The starting design is a 91-residue minibinder set against a MafI family immunity protein from Burkholderia. All the structures and binding outcomes described here come from a model, and none has been measured.

Target sequence: MEDLERLRVLGEGFDGRLSENEIKFALGYIDFNEAPLALDALCNYICEHDVGVSMDEYGEIILLNGNFGYPLGRKIISYLKNLISSDQ

Starting binder sequence: MTRTFTVTLDDDTEVEVEVPDGENAEFTDTYVDSDGDTIELRIIIPGVRDKSDARLAREVRANILRLRAKQPYTDDVLNIFSGDTIEVTVR

The two are predicted to dock like this:
């Protein structure tokens, strides 16, 4: 599966935890060949709202971060790690 | 310190952006939409002290293109329709 589709699936999976407008704004960067910015925007929304993420979601974020050339900074990655939860 | 860089759009148009000693990049783009209305976009990109010129240039380009395509914005975007001006804060 292409990295862009993985990113879209990841972002859409936050429906109910992030607003529809936030997800659309972040994933909209894909349409302009800025998938790294899409990942960064999505993760900043996750952190801004203290949204819980699953271990699988965190792993996907880390994978995509590497594939997109590390758009996420150290602070965001550390913050995301603290948001990992088990459905709680 | 003032940062200056050039953004190249899809049609090879070049936009010069200046970031004075502030925390935001602010610039204006003007276009004619599909209804024939002239739209002035005032774009605000915060957090510029932590962003490289290359990163910031990509943000500026993507958001000009997004705004010209009338894509939706987050709830934090302040939309001001005063004389066909829309203000967008990129988060």
């Amino acid at each position: 599966m292409e990295d862009l589709e993985r990113l879209r699936v990841l972002g859409e999976g936050f429906d109910g935890r992030l607003s529809e407008n936030e997800i659309k704004f972040a994933l909209g960067y894909i349409d302009f060949n800025e998938a790294p910015l899409a990942l960064d925007a999505l993760c900043n929304y996750i952190c801004e709202h203290d949204v819980g993420v699953s271990m699988d979601e965190y792993g996907e974020i880390i994978l995509l971060n590497g594939n997109f050339g590390y758009p996420l900074g150290r602070k965001i990655i550390s913050y995301l790690k603290n948001l990992i939860s088990s459905d709680q | 310190m003032t940062r200056t860089f050039t953004v190249t759009l899809d049609d090879d148009t070049e936009v010069e952006v200046e970031v004075p000693d502030g925390e935001n990049a602010e610039f204006t783009d003007t276009y004619v939409d599909s209804d024939g209305d002239t739209i002035e976009l005032r774009i605000i990109i915060p957090g510029v002290r932590d962003k490289s010129d290359a990163r910031l240039a990509r943000e500026v380009r993507a958001n000009i293109l997004r705004l010209r395509a009338k894509q939706p914005y987050t709830d934090d975007v302040l939309n001001i329709f005063s004389g066909d001006t829309i203000e967008v804060t990129v988060r």

The binder's first helix lies across the target. Binder R55 and R58 form salt bridges with target D40 and E34 respectively, and binder R55 and E59 rest on target L37. Further along, binder A62 and N63 meet target Y29, L65 meets target F32, and R66 reaches target F25 and F32. From a binder loop, Q71 touches target F32 while Y73 and T74 touch target F25. Binder R91 pairs with target E48.

## Position 84

Binder D84 sits in a loop with no lasting target contact. What comes of changing D to I at position 84?

The result is a large predicted loss, with no reliable placement on the target. The old contacts do not explain it.

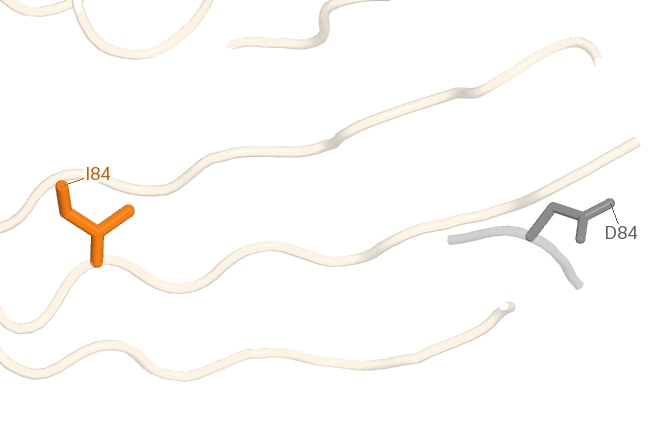
D to I at position 84 is overlaid on the earlier pose, old side chain gray and new orange; target residues, blue in these close-ups, are too distant to appear here. Each close-up shows one of several predicted models, with close polar atoms joined by dashes; some don't hold up in repeat predictions, and the text doesn't count them.

## Position 74

The binder's loop residue T74 leans on target F25. How does T to L at position 74 fare?

It brings a predicted loss and leaves the pose uncertain. Leucine may be too bulky for the space beside that ring.

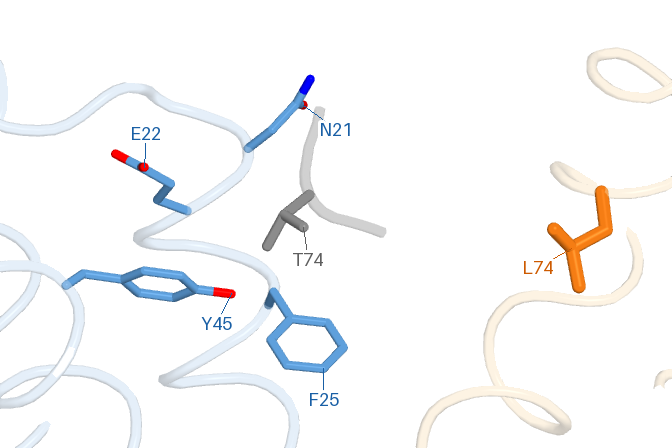
T to L at position 74 is overlaid on the earlier pose near target N21, E22, F25 and Y45.

## Positions 79, 80 and 84

Binder N79 and I80, in the second helix, lack steady target contacts, as does D84. What happens with N to A at position 79, I to A at position 80 and D to I at position 84 together?

This candidate gives a large predicted gain and becomes the best design so far. The pose shifts: both alanines graze target N21, A80 also brushes target F25, and I84 settles against that ring. Binder S82 and the G83 backbone hydrogen-bond to target Y45, and binder R66 adds target G28, while binder Q71 and Y73 lose their contacts.

Smaller side chains may let this segment approach the target. No single mutation can take the credit, and since I84 alone was a predicted loss, its effect appears to depend on its neighbours.

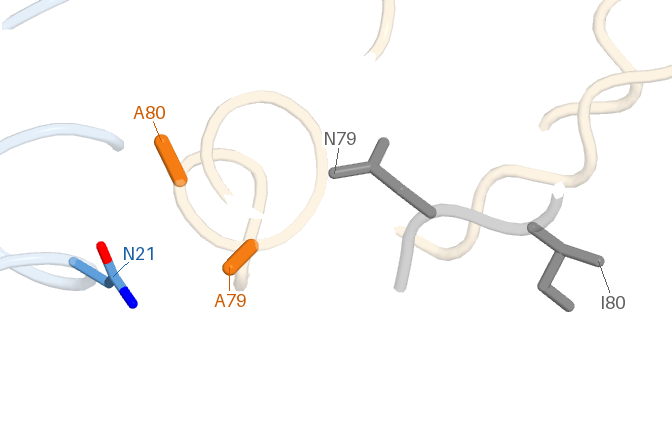
N to A at position 79 and I to A at position 80 appear near target N21, with the old binder overlaid on the new pose.

## Position 66

From the first helix, binder R66 hydrogen-bonds to the target's F25 backbone and lies against F25, G28, Y29 and F32. What does R to F at position 66 do?

A large predicted loss follows, and the model finds no convincing pose. Phenylalanine cannot donate that hydrogen bond and probably fits less well than arginine's flexible chain.

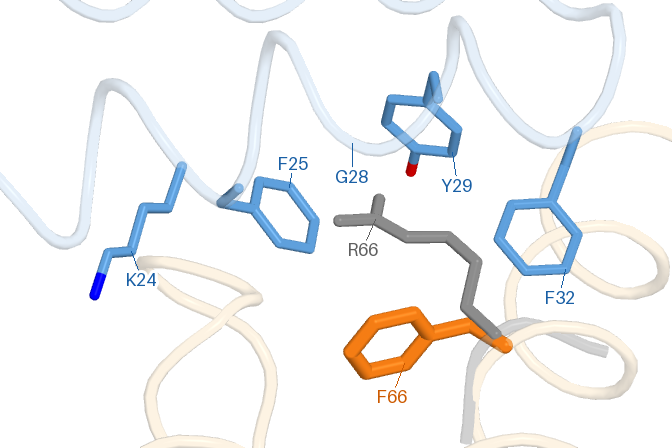
R to F at position 66 is overlaid on the earlier pose among target K24, F25, G28, Y29 and F32.

## Position 55

Binder R55, in the first helix, rests on target L37 and pairs with target D40. What is the effect of R to D at position 55?

The predicted loss is large, with no dependable pose. Reversing the charge likely turns attraction to target D40 into repulsion.

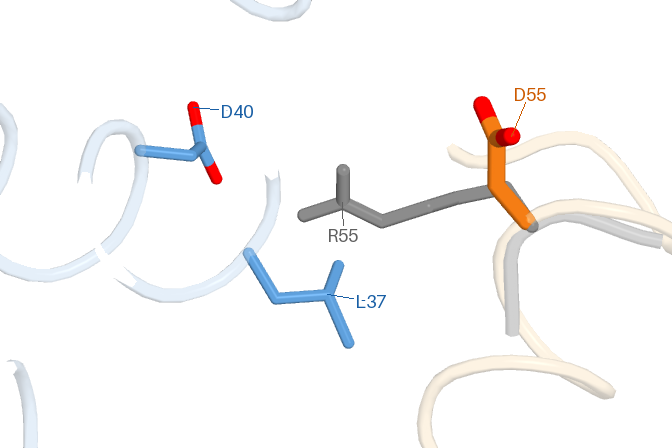
R to D at position 55 is overlaid on the earlier pose beside target L37 and D40.

## Position 65

Binder L65, also in the first helix, touches target F32. How does L to Y at position 65 compare?

It yields a predicted gain and is carried forward. Y65 keeps the contact, and binder A69 now meets target F32 too. A broad aromatic face may suit that ring better than leucine does.

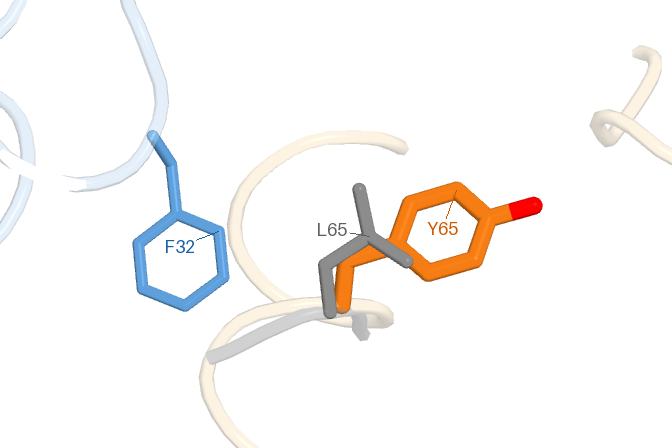
L to Y at position 65 is shown with target F32.

## Position 69

Binder A69 now sits against target F32 from the first helix. What follows from A to I at position 69?

The candidate suffers a large predicted loss and cannot be placed with confidence. The branched side chain probably crowds a spot where a methyl group fits.

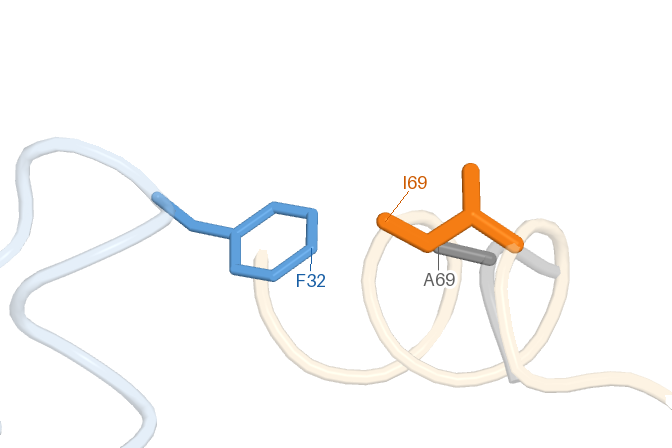
A to I at position 69 is overlaid on the earlier pose beside target F32.

## Position 81

The binder's loop residue F81 lies against target F25. What does F to Y at position 81 bring?

It brings a large predicted loss, although Y81 still touches the same ring. The contacts offer no explanation, though burying the added hydroxyl could be costly.

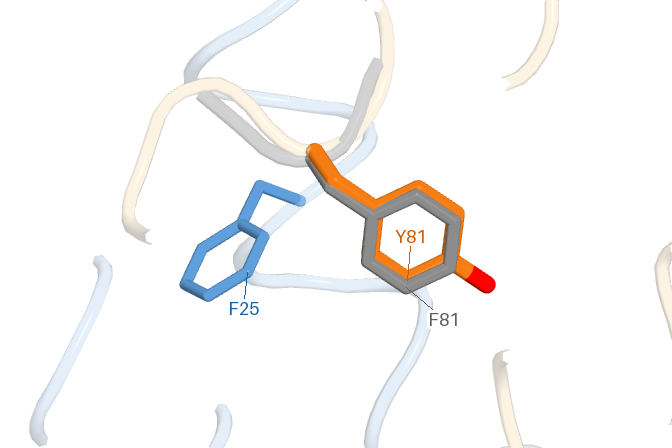
F to Y at position 81 is shown with target F25.

## Positions 55, 58 and 83

Binder R55 meets target L37 and D40, binder R58 pairs with target E34, and the binder's G83 backbone hydrogen-bonds to target Y45. What about R to H at position 55, R to Y at position 58 and G to V at position 83?

Together they produce a large predicted loss and no settled pose. Removing both salt bridges is a plausible cause, and valine may strain the loop, but these effects cannot be separated.

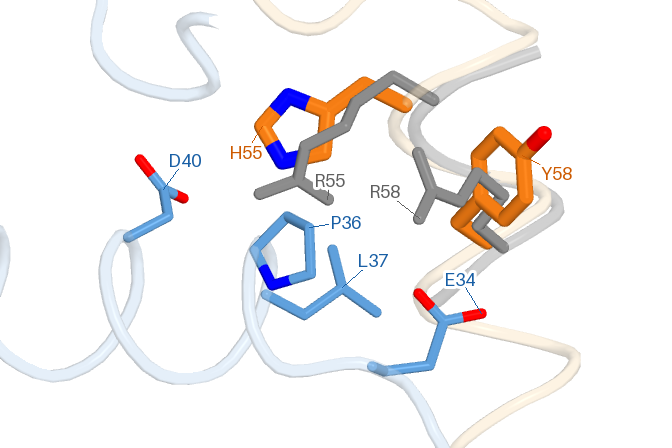
R to H at position 55 and R to Y at position 58 are overlaid on the earlier pose near target E34, P36, L37 and D40.

## Position 55 again

Binder R55 still touches target L37 and D40 in the best design so far. How does R to G at position 55 turn out?

This is a predicted loss, though milder than with aspartate. G55 holds no steady contact. Glycine presumably forfeits the salt bridge and packing without adding repulsion.

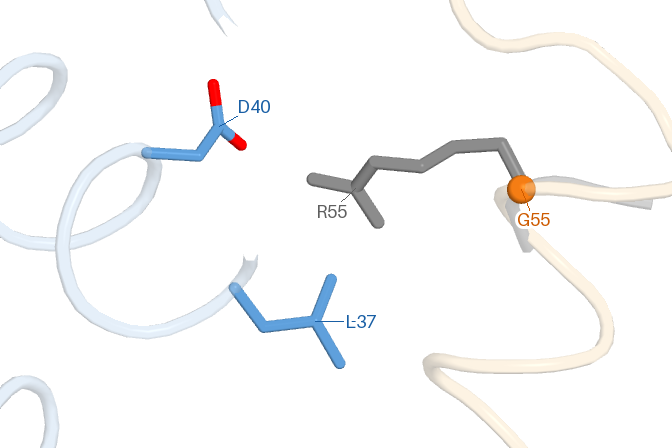
R to G at position 55 is shown with target L37 and D40.

## Positions 32, 47 and 59

Binder V32, in a strand, and G47, in a loop, have no lasting target contacts; binder E59 rests on target L37 near the like-charged D40. What results from V to T at position 32, G to H at position 47 and E to L at position 59?

The outcome is a large predicted loss. Binder T32 makes no steady contact, H47 hydrogen-bonds to target E48, and L59 touches target Y29 and L37. Binder R55 leaves target L37 and D40 for P71, while binder K51 pairs with D40. Displacing R55 may outweigh the new contacts, but no one mutation can be blamed.

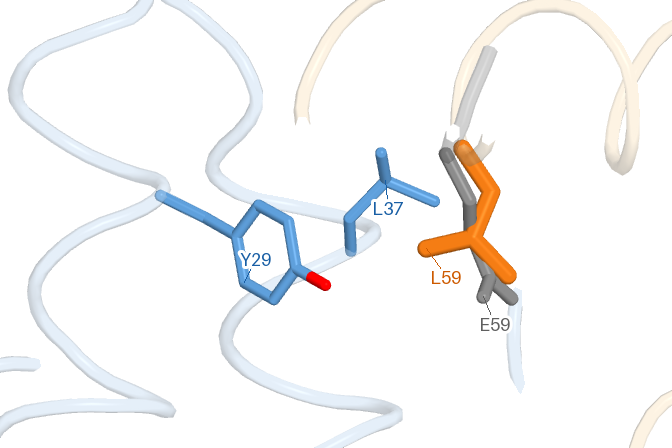
E to L at position 59 is shown with target Y29 and L37.

## Positions 58, 59 and 81

Binder R58, E59 and F81 meet target E34, L37 and F25 respectively. How do R to N at position 58, E to M at position 59 and F to W at position 81 fare together?

They give a large predicted loss, with the pose unresolved. A missing salt bridge or an oversized ring might contribute, though each mutation's share is unknown.

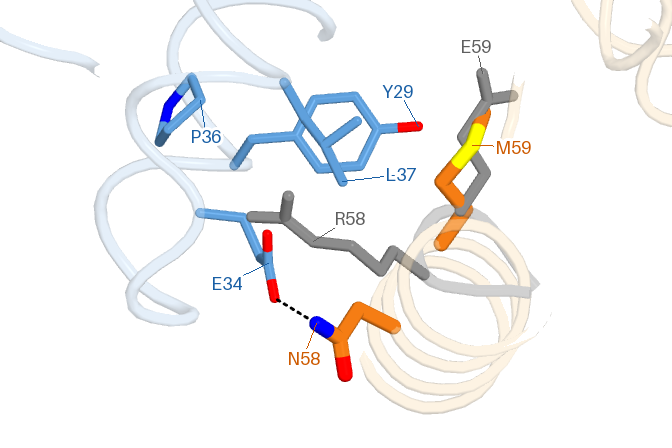
R to N at position 58 and E to M at position 59 are shown with target Y29, E34, P36 and L37.

## Positions 50, 66 and 82

Binder D50 grazes target K75 from a loop, R66 spans the target's aromatic patch, and S82 hydrogen-bonds to target Y45 and the N21 backbone. What happens with D to N at position 50, R to V at position 66 and S to E at position 82?

The model predicts a large loss and offers no trustworthy pose. Valine likely cannot replace arginine's reach, and glutamate may disrupt serine's hydrogen bonds, but neither is tested alone.

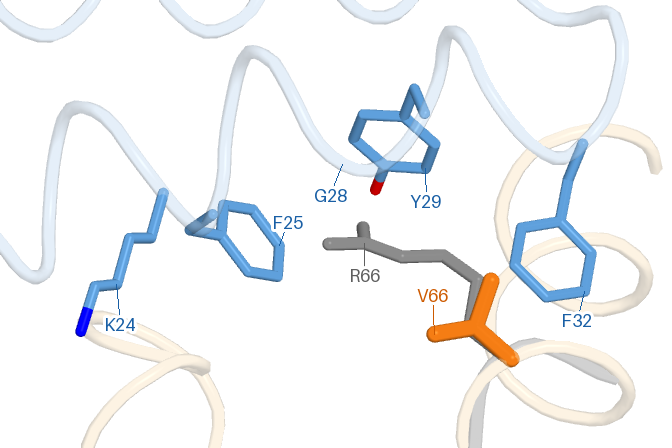
R to V at position 66 is overlaid on the earlier pose among target K24, F25, G28, Y29 and F32.

## Position 12

Binder D12, in the second strand, has no steady partner on the target. What does D to G at position 12 do?

A predicted gain makes this the best design so far. G12 has no steady partner either, but binder R58 now rests against target E34, and binder A80 against target K24. The effect is presumably indirect.

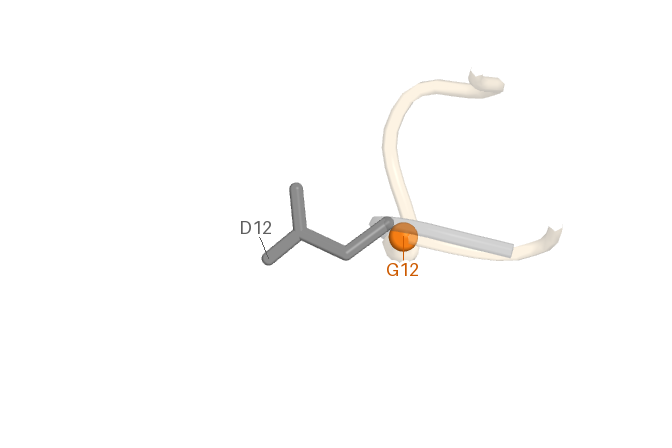
D to G at position 12 is shown, with no target residue near enough to draw.

## Position 80

Binder A80 now touches target K24 from the second helix. Where does A to N at position 80 lead?

It leads to a predicted loss, although N80 keeps that contact. Since the earlier gain included replacing isoleucine here, a small side chain may fit best.

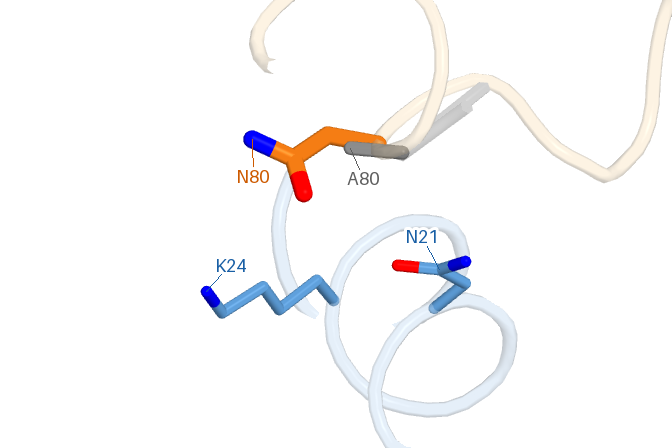
A to N at position 80 is shown with target N21 and K24.

## Position 59

Binder E59 rests on target L37 from the first helix. What is the effect of E to I at position 59?

The predicted loss is large. I59 still touches target L37, binder K51 pairs with target D40, and the binder's A79 backbone hydrogen-bonds to target N21. However, binder R58 and A80 lose their packing against target E34 and K24. Every candidate with a hydrophobic residue here loses ground, so glutamate may help keep the neighbouring charges in position.

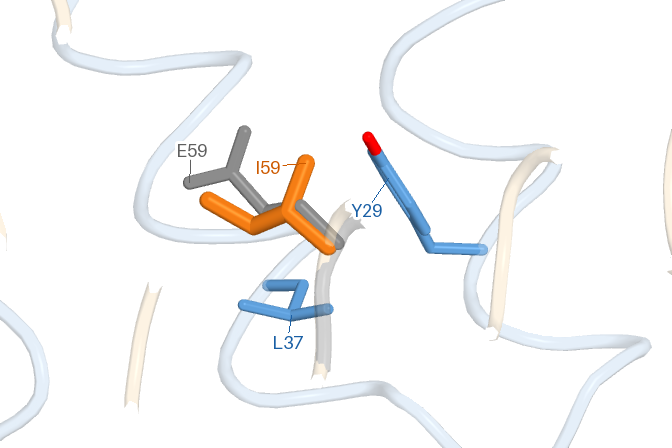
E to I at position 59 is shown with target Y29 and L37.

## The overall best design

The best design, a large predicted gain over the start, carries D to G at position 12, L to Y at position 65, N to A at position 79, I to A at position 80 and D to I at position 84. Its interface is modelled with confidence.

Final binder sequence: MTRTFTVTLDDGTEVEVEVPDGENAEFTDTYVDSDGDTIELRIIIPGVRDKSDARLAREVRANIYRLRAKQPYTDDVLAAFSGITIEVTVR

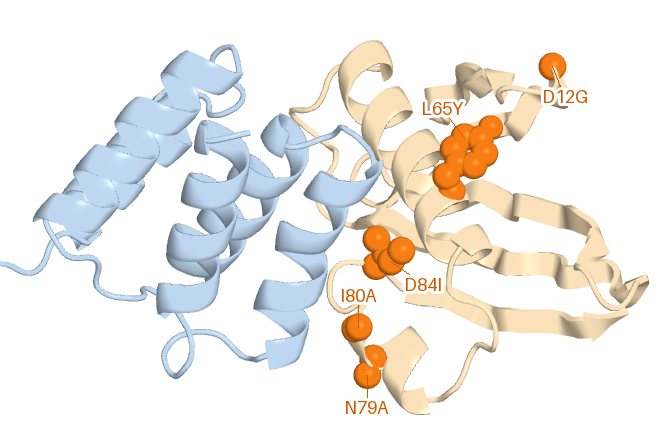
The whole final complex has the target in pale blue and the binder in pale orange, with side chains that differ from the start as orange spheres.

Along the binder's first helix, the predictions favor arginines at 55 and 58 facing target D40 and E34, glutamate at 59 on target L37, and A62 and N63 against target Y29. They favor arginine at 66 across the aromatic patch, with tyrosine at 65 and a small alanine at 69 beside target F32.

In the binder's second contact segment, they favor alanines at 79 and 80, hydrophobic F81 and I84 on target F25, and compact S82 and G83 hydrogen-bonding to target Y45. They disfavor removing arginine at 55 or 66, making 59 hydrophobic, enlarging 69 or 80, and adding a hydroxyl at 81.